A binder to this site on a type II toxin-antitoxin system RelE/ParE family toxin from Alteromonadaceae faces a mixed chemical problem. The surface is largely helical, with hydrophobic side chains lying among many acidic and basic ones, so covering it also means taking water away from charged groups. All structures and binding changes described here are computational predictions, and none is confirmed by measurement.

Target sequence: MLPIHIQVKAKDDLKKILMHSVEEWGLERAERYYDDLTAGIASIADNPQIGFARDDIKAGYRQLAVEKHAVFYRVTKSKIHIIRILHERMLKSGHL

Starting antibody Fv: VH: QVQLQESGPGLVKPSETLSLTCTVSGSSFDDYSVHWVRQPPGKGLEGLGVILEGDFTLYNSALMSRVTISKDNSKSQVSLKMSSLTAADTAVYYCARRERYVTPGVWGQGTTVTVSS VL: DIQMTQSPSSLSASLGDRVTISCSASQGISSDVNWYQQKPDGTVKLLIYYNSNLASGVPSRFSGSGSGTDYTLTISSLQPEDIATYYCQQDYKYGYTFGGGTKLEIK

Numbering is sequential along each chain and follows no antibody scheme. In the starting model, heavy R98 and R100 form salt bridges within a row of target acids, E28, E31 and D35. Heavy L52, F56 and L58 cover target L18, M19, V22 and L27, while the light chain meets the target around G26 and E28. This Fv is the initial working design, the best so far, on which substitutions are made and against which they are compared.

If light D32->R is made in this binder, predicted binding goes down. The CDR-L1 aspartate lies close to the like charge of target E28, but it also packs against that residue and hydrogen-bonds to its backbone. Arginine offers the complementary charge yet yields no reliable pose, which suggests that the fit of the short side chain matters more.

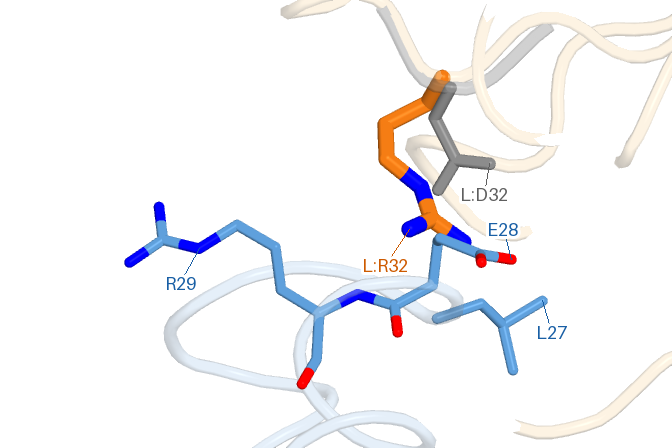
Light D32->R is laid onto the earlier pose near target L27, E28 and R29, with the old side chain gray, the new one orange and target residues blue. The close-ups each come from a single predicted structure, whose polar contacts are dashed; some don't hold up in repeat predictions, and the text doesn't count them.

With the substitution light Y92->D, the design is predicted to underperform the working design. The CDR-L3 tyrosine rests on target G26 and shares a backbone hydrogen bond with target L27, whereas the aspartate variant cannot be placed with confidence. Glycine leaves room for a ring to approach closely, and a small carboxylate is probably a poor replacement.

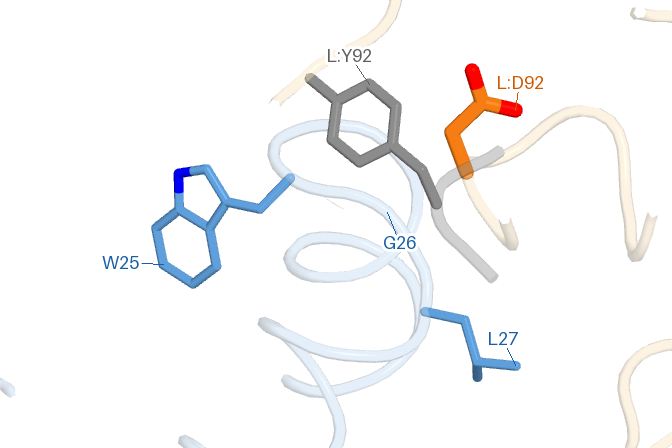
Light Y92->D is shown with target W25, G26 and L27.

Consider light K93->Y. It leaves predicted binding about the same. This CDR-L3 position trades packing on target G26 for packing on target E23, and light D32 gains a hydrogen bond to the backbone of target L27. A positive charge thus appears dispensable here, but the exchange brings no clear benefit and lysine stays.

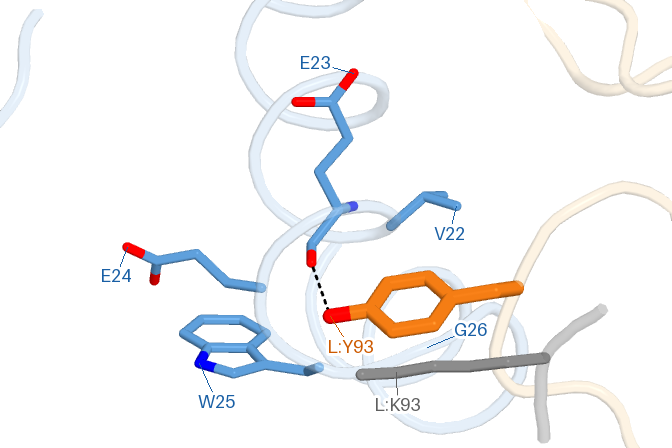
Light K93->Y is shown beside target V22 through G26.

If the binder is edited by light K93->P, it is expected to bind less strongly. Lysine contacts target G26, while the proline design has no dependable bound model. Since tyrosine is tolerated, the likely difficulty is that proline restricts the backbone next to light Y92 and its hydrogen bond to the target.

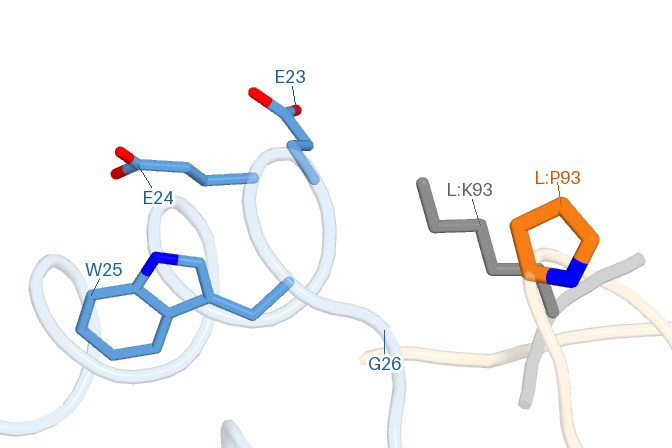
Light K93->P is laid onto the earlier pose beside target E23 through G26.

When heavy L58->V and light K93->G are made together, computed binding falls. The original residues touch target L27 and G26, respectively, and the variant's placement is uncertain. A shorter hydrophobic side chain in CDR-H2 or a more flexible CDR-L3 could be responsible, but this design does not separate them.

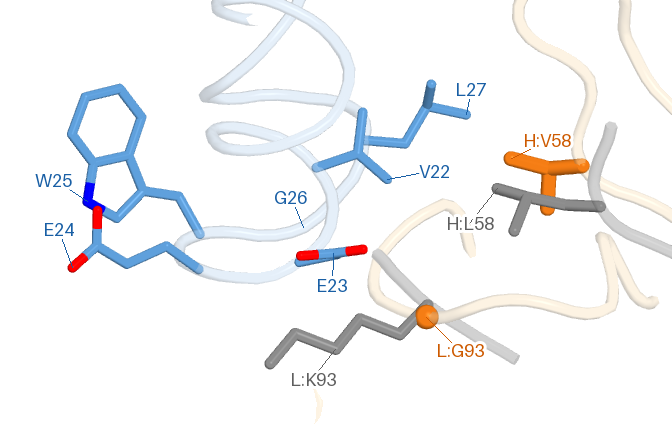
Heavy L58->V and light K93->G are shown with target V22 through L27.

The pair heavy R98->V and light D32->E ranks below the working design in predicted binding. Heavy R98, in CDR-H3, bridges target E28 and E31, and light D32 hydrogen-bonds to the backbone of target E28. No trustworthy pose remains after the change. Valine cannot form salt bridges, and glutamate extends a negative charge near a target acid, so either may contribute.

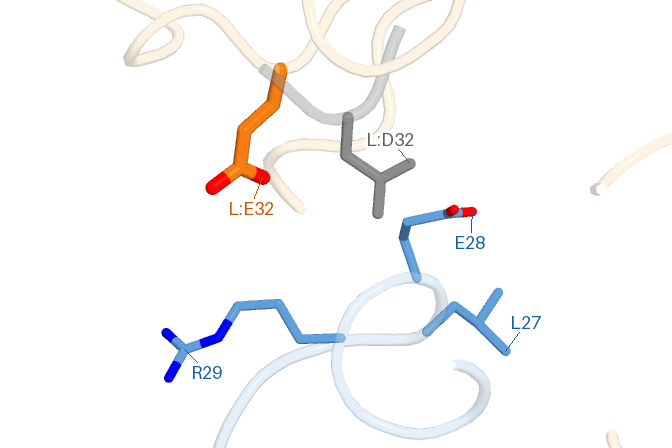
Light D32->E is laid onto the earlier pose near target L27, E28 and R29.

Next is heavy S33->T. It probably weakens predicted binding. The CDR-H1 serine hydrogen-bonds to target E31, and although threonine keeps a hydroxyl, the model does not settle on a pose. The added methyl group may crowd a position with little spare room.

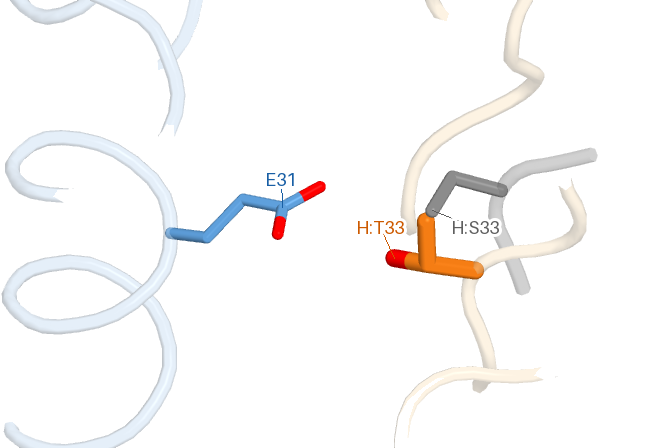
Heavy S33->T is shown with target E31.

Edited by heavy R100->Y, the binder is expected to hold the target less strongly. This CDR-H3 arginine lies against target E31 and forms salt bridges with target E31 and D35. The tyrosine design lacks a convincing pose, plausibly because a neutral ring cannot compensate these neighboring carboxylates.

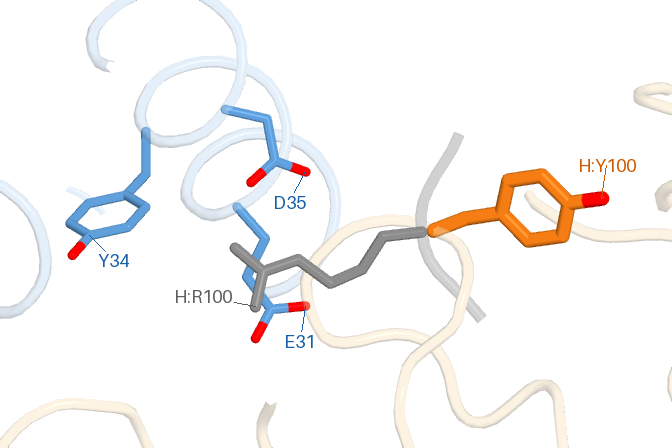
Heavy R100->Y is laid onto the earlier pose near target E31, Y34 and D35.

If light K93->D is made, predicted binding drops. The contact with target G26 gives way to an uncertain placement. Because neutral tyrosine is accepted here, loss of the positive charge is an unlikely cause. Aspartate may instead be repelled by target E23 and E24, or be too short to pack.

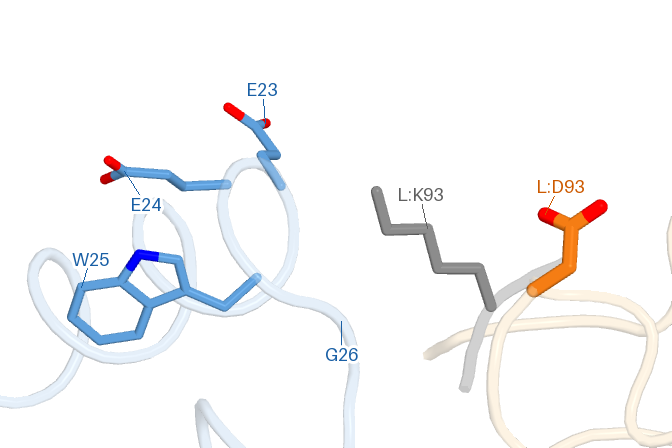
Light K93->D is laid onto the earlier pose beside target E23 through G26.

The design carrying heavy L58->S and light Y92->L is predicted to underperform the working design. Heavy L58 covers target L27 and light Y92 covers target G26, but their replacements cannot be located reliably. Both substitutions shrink the surface available for packing, which may explain the loss without showing which matters more.

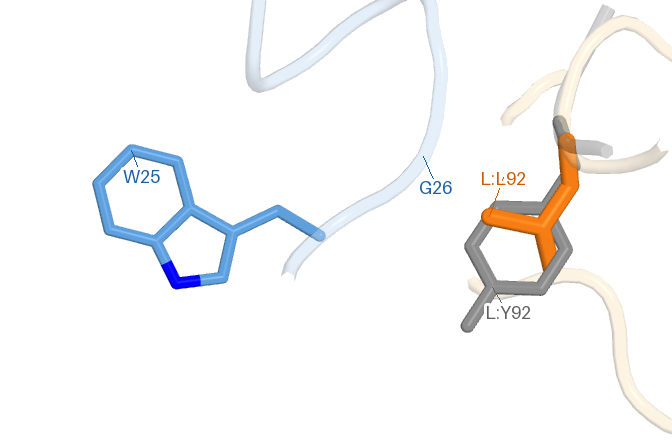
Light Y92->L is laid onto the earlier pose near target W25 and G26.

Consider light D91->T. It improves predicted binding. The CDR-L3 aspartate holds a negative charge close to target E28, whereas threonine packs against target L27 and makes a backbone-to-backbone hydrogen bond with it. Light D32 also gains a hydrogen bond to that backbone and heavy Y101 meets target D35, while heavy L58 leaves target L27 and light K93 leaves target G26. Removing the repulsion probably lets the light chain sit more favorably. Light T91 is carried forward in the working design.

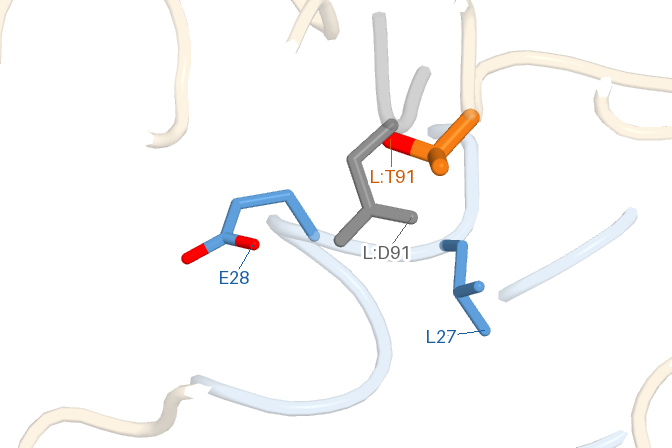
Light D91->T is shown with target L27 and E28.

If this binder is edited by heavy E53->R and heavy G54->E, it is expected to bind more strongly. Beforehand, these CDR-H2 positions offer only packing on target Y34 and a glancing contact with target K15. Heavy R53 keeps the former, adds salt bridges to target E31 and D35, and hydrogen-bonds to the backbone of target E31. Heavy E54 pairs with target K11, packs against target L14, K15 and Y34, and hydrogen-bonds to that tyrosine. Elsewhere, heavy F56 gains target L18, and heavy Y101 loses its hydrogen bond to target D36. Each new charge faces its opposite, which likely explains the gain, though neither is tested alone. Both join the working design.

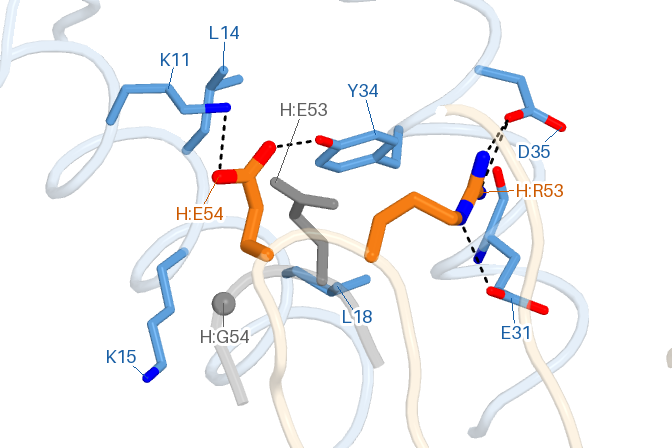
Heavy E53->R and G54->E are shown with target K11, L14, K15, L18, E31, Y34 and D35.

When light D32->F is made, computed binding goes down. Aspartate hydrogen-bonds to the backbone of target L27 and E28, while phenylalanine only packs, against target W25, E28 and R29. Heavy Y101 regains its bond to target D36, light Y92 exchanges packing on target G26 for a backbone hydrogen bond, and heavy F56 loses target V22. As with arginine, a larger side chain seems unable to replace the short polar contacts.

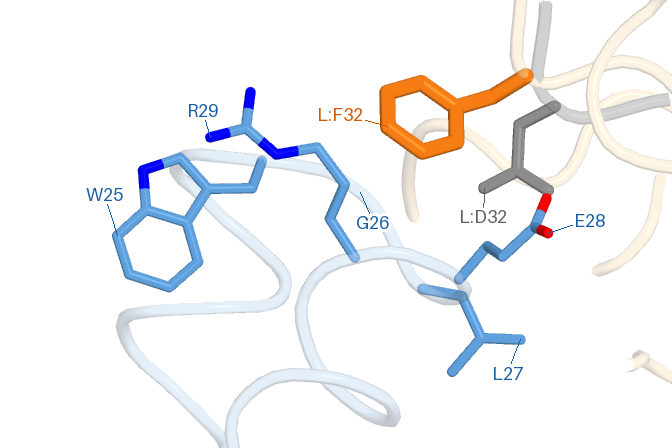
Light D32->F is shown beside target W25 through R29.

The combination of heavy E54->D and heavy D55->N falls short of the working design in predicted binding. Heavy D54 keeps contact with target K15 and the hydrogen bond to target Y34, but loses the salt bridge to target K11 and the packing on target L14 and Y34. Heavy D55 only grazes target K15, and asparagine makes no stable contact. The shorter reach at heavy position 54 is a plausible cause, although it is not isolated.

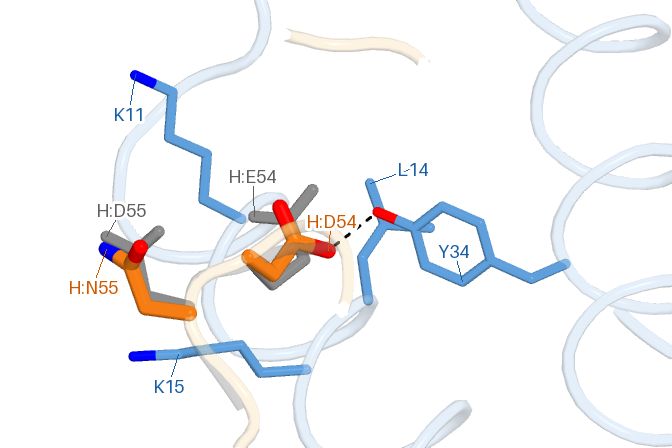
Heavy E54->D and D55->N are shown with target K11, L14, K15 and Y34.

Next is heavy S33->Y. It greatly weakens predicted binding. Serine's hydrogen bond to target E31 gives way to a complex with no credible pose. Together with the probable loss for threonine, this suggests that the position needs a small residue and that a hydroxyl alone is not enough.

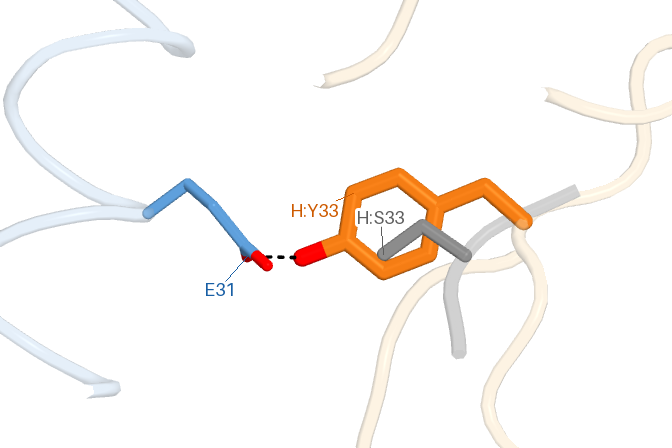
Heavy S33->Y is shown with target E31.

Edited by heavy D55->N and light Y94->W, the binder is expected to bind less strongly. Heavy N55 again gives up a faint contact with target K15. In CDR-L3, tryptophan reaches target M19 and V22 where tyrosine has no steady partner, and the pose shifts. Heavy H35 gains a hydrogen bond to target E31, and heavy L52 moves from target L27 to Y34. Heavy R53 trades packing on target Y34 for a backbone hydrogen bond and loses its salt bridge to target D35. The new packing may come at the cost of established contacts, but neither substitution can be blamed alone.

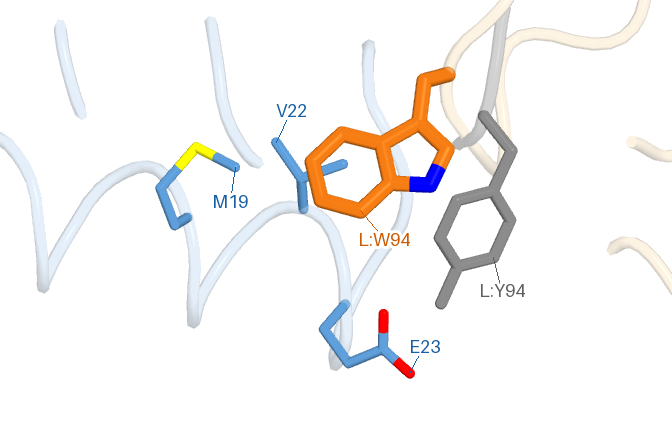
Light Y94->W is shown near target M19, V22 and E23, with the old binder laid onto the new pose.

If heavy F56->V is made, predicted binding rises sharply. The CDR-H2 phenylalanine lies across target K15, L18, M19 and V22, and valine retains all but V22. Heavy Y101 recovers its hydrogen bond to target D36, while light Y96 loses contact with target L27. A compact hydrophobic residue may seat the loop better against the helix, but the contacts do not explain so large a gain. Heavy V56 enters the working design.

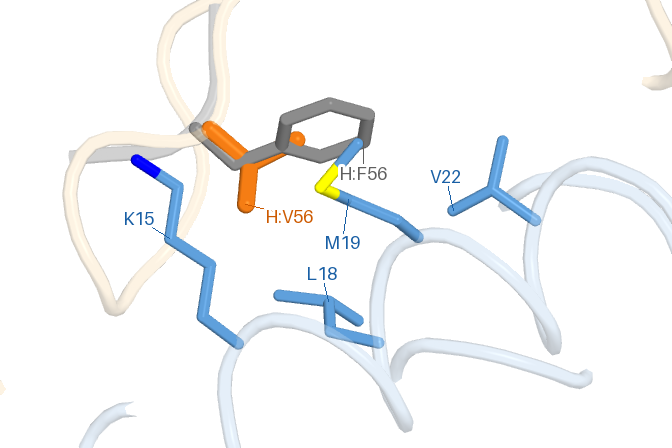
Heavy F56->V is shown with target K15, L18, M19 and V22.

With light Y94->K, the design roughly matches the working design in predicted binding. Tyrosine only brushes target E23, and lysine forms no lasting contact despite its complementary charge. Neither appears to contribute much, and tyrosine stays.

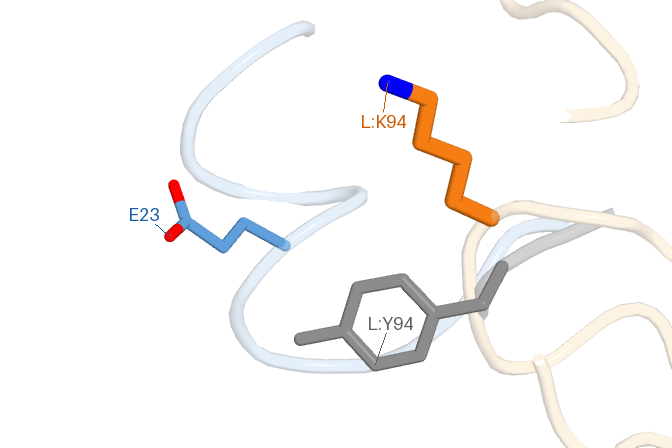
Light Y94->K is shown with target E23.

The best design overall carries light D91->T with heavy E53->R, G54->E and F56->V. Its interface is modelled with confidence, and it is predicted to bind far better than the starting Fv.

Final sequence: VH: QVQLQESGPGLVKPSETLSLTCTVSGSSFDDYSVHWVRQPPGKGLEGLGVILREDVTLYNSALMSRVTISKDNSKSQVSLKMSSLTAADTAVYYCARRERYVTPGVWGQGTTVTVSS VL: DIQMTQSPSSLSASLGDRVTISCSASQGISSDVNWYQQKPDGTVKLLIYYNSNLASGVPSRFSGSGSGTDYTLTISSLQPEDIATYYCQQTYKYGYTFGGGTKLEIK

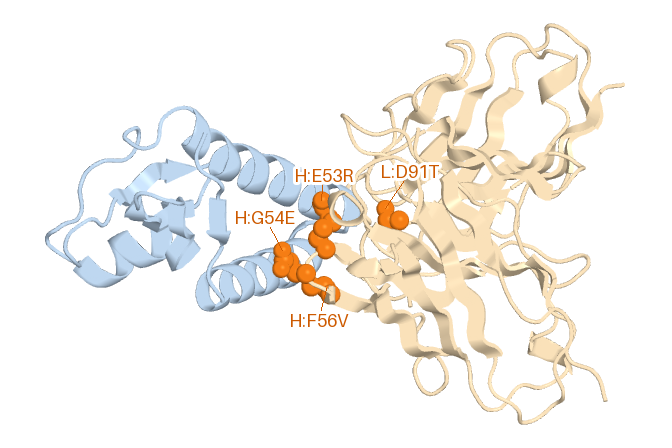
The whole final complex is shown with the target pale blue, the binder pale orange and the side chains that differ from the start as orange spheres.

The predictions favor a binder that matches this target's charges locally. Arginines at heavy 53, 98 and 100 engage the acidic row of target E28, E31 and D35, supported by a small serine at heavy 33 and by heavy Y101 at target D36. A glutamate at heavy 54 has the length to reach target K11. The hydrophobic patch around target L18, M19 and L27 is served by leucine at heavy 52 and a compact valine at heavy 56. Around target G26 to E28, the models favor neutral threonine at light 91, tyrosine at light 92 and a short, backbone-binding aspartate at light 32.

The predictions disfavor aspartate at light 91, 92 or 93, proline at light 93, larger residues at heavy 33 or light 32, and designs that give up a CDR-H3 arginine. Light 93 tolerates tyrosine and light 94 tolerates lysine, without clear gain. None of the designs that add aromatic bulk improves predicted binding, so matched charge and close fit appear to count for more here than size.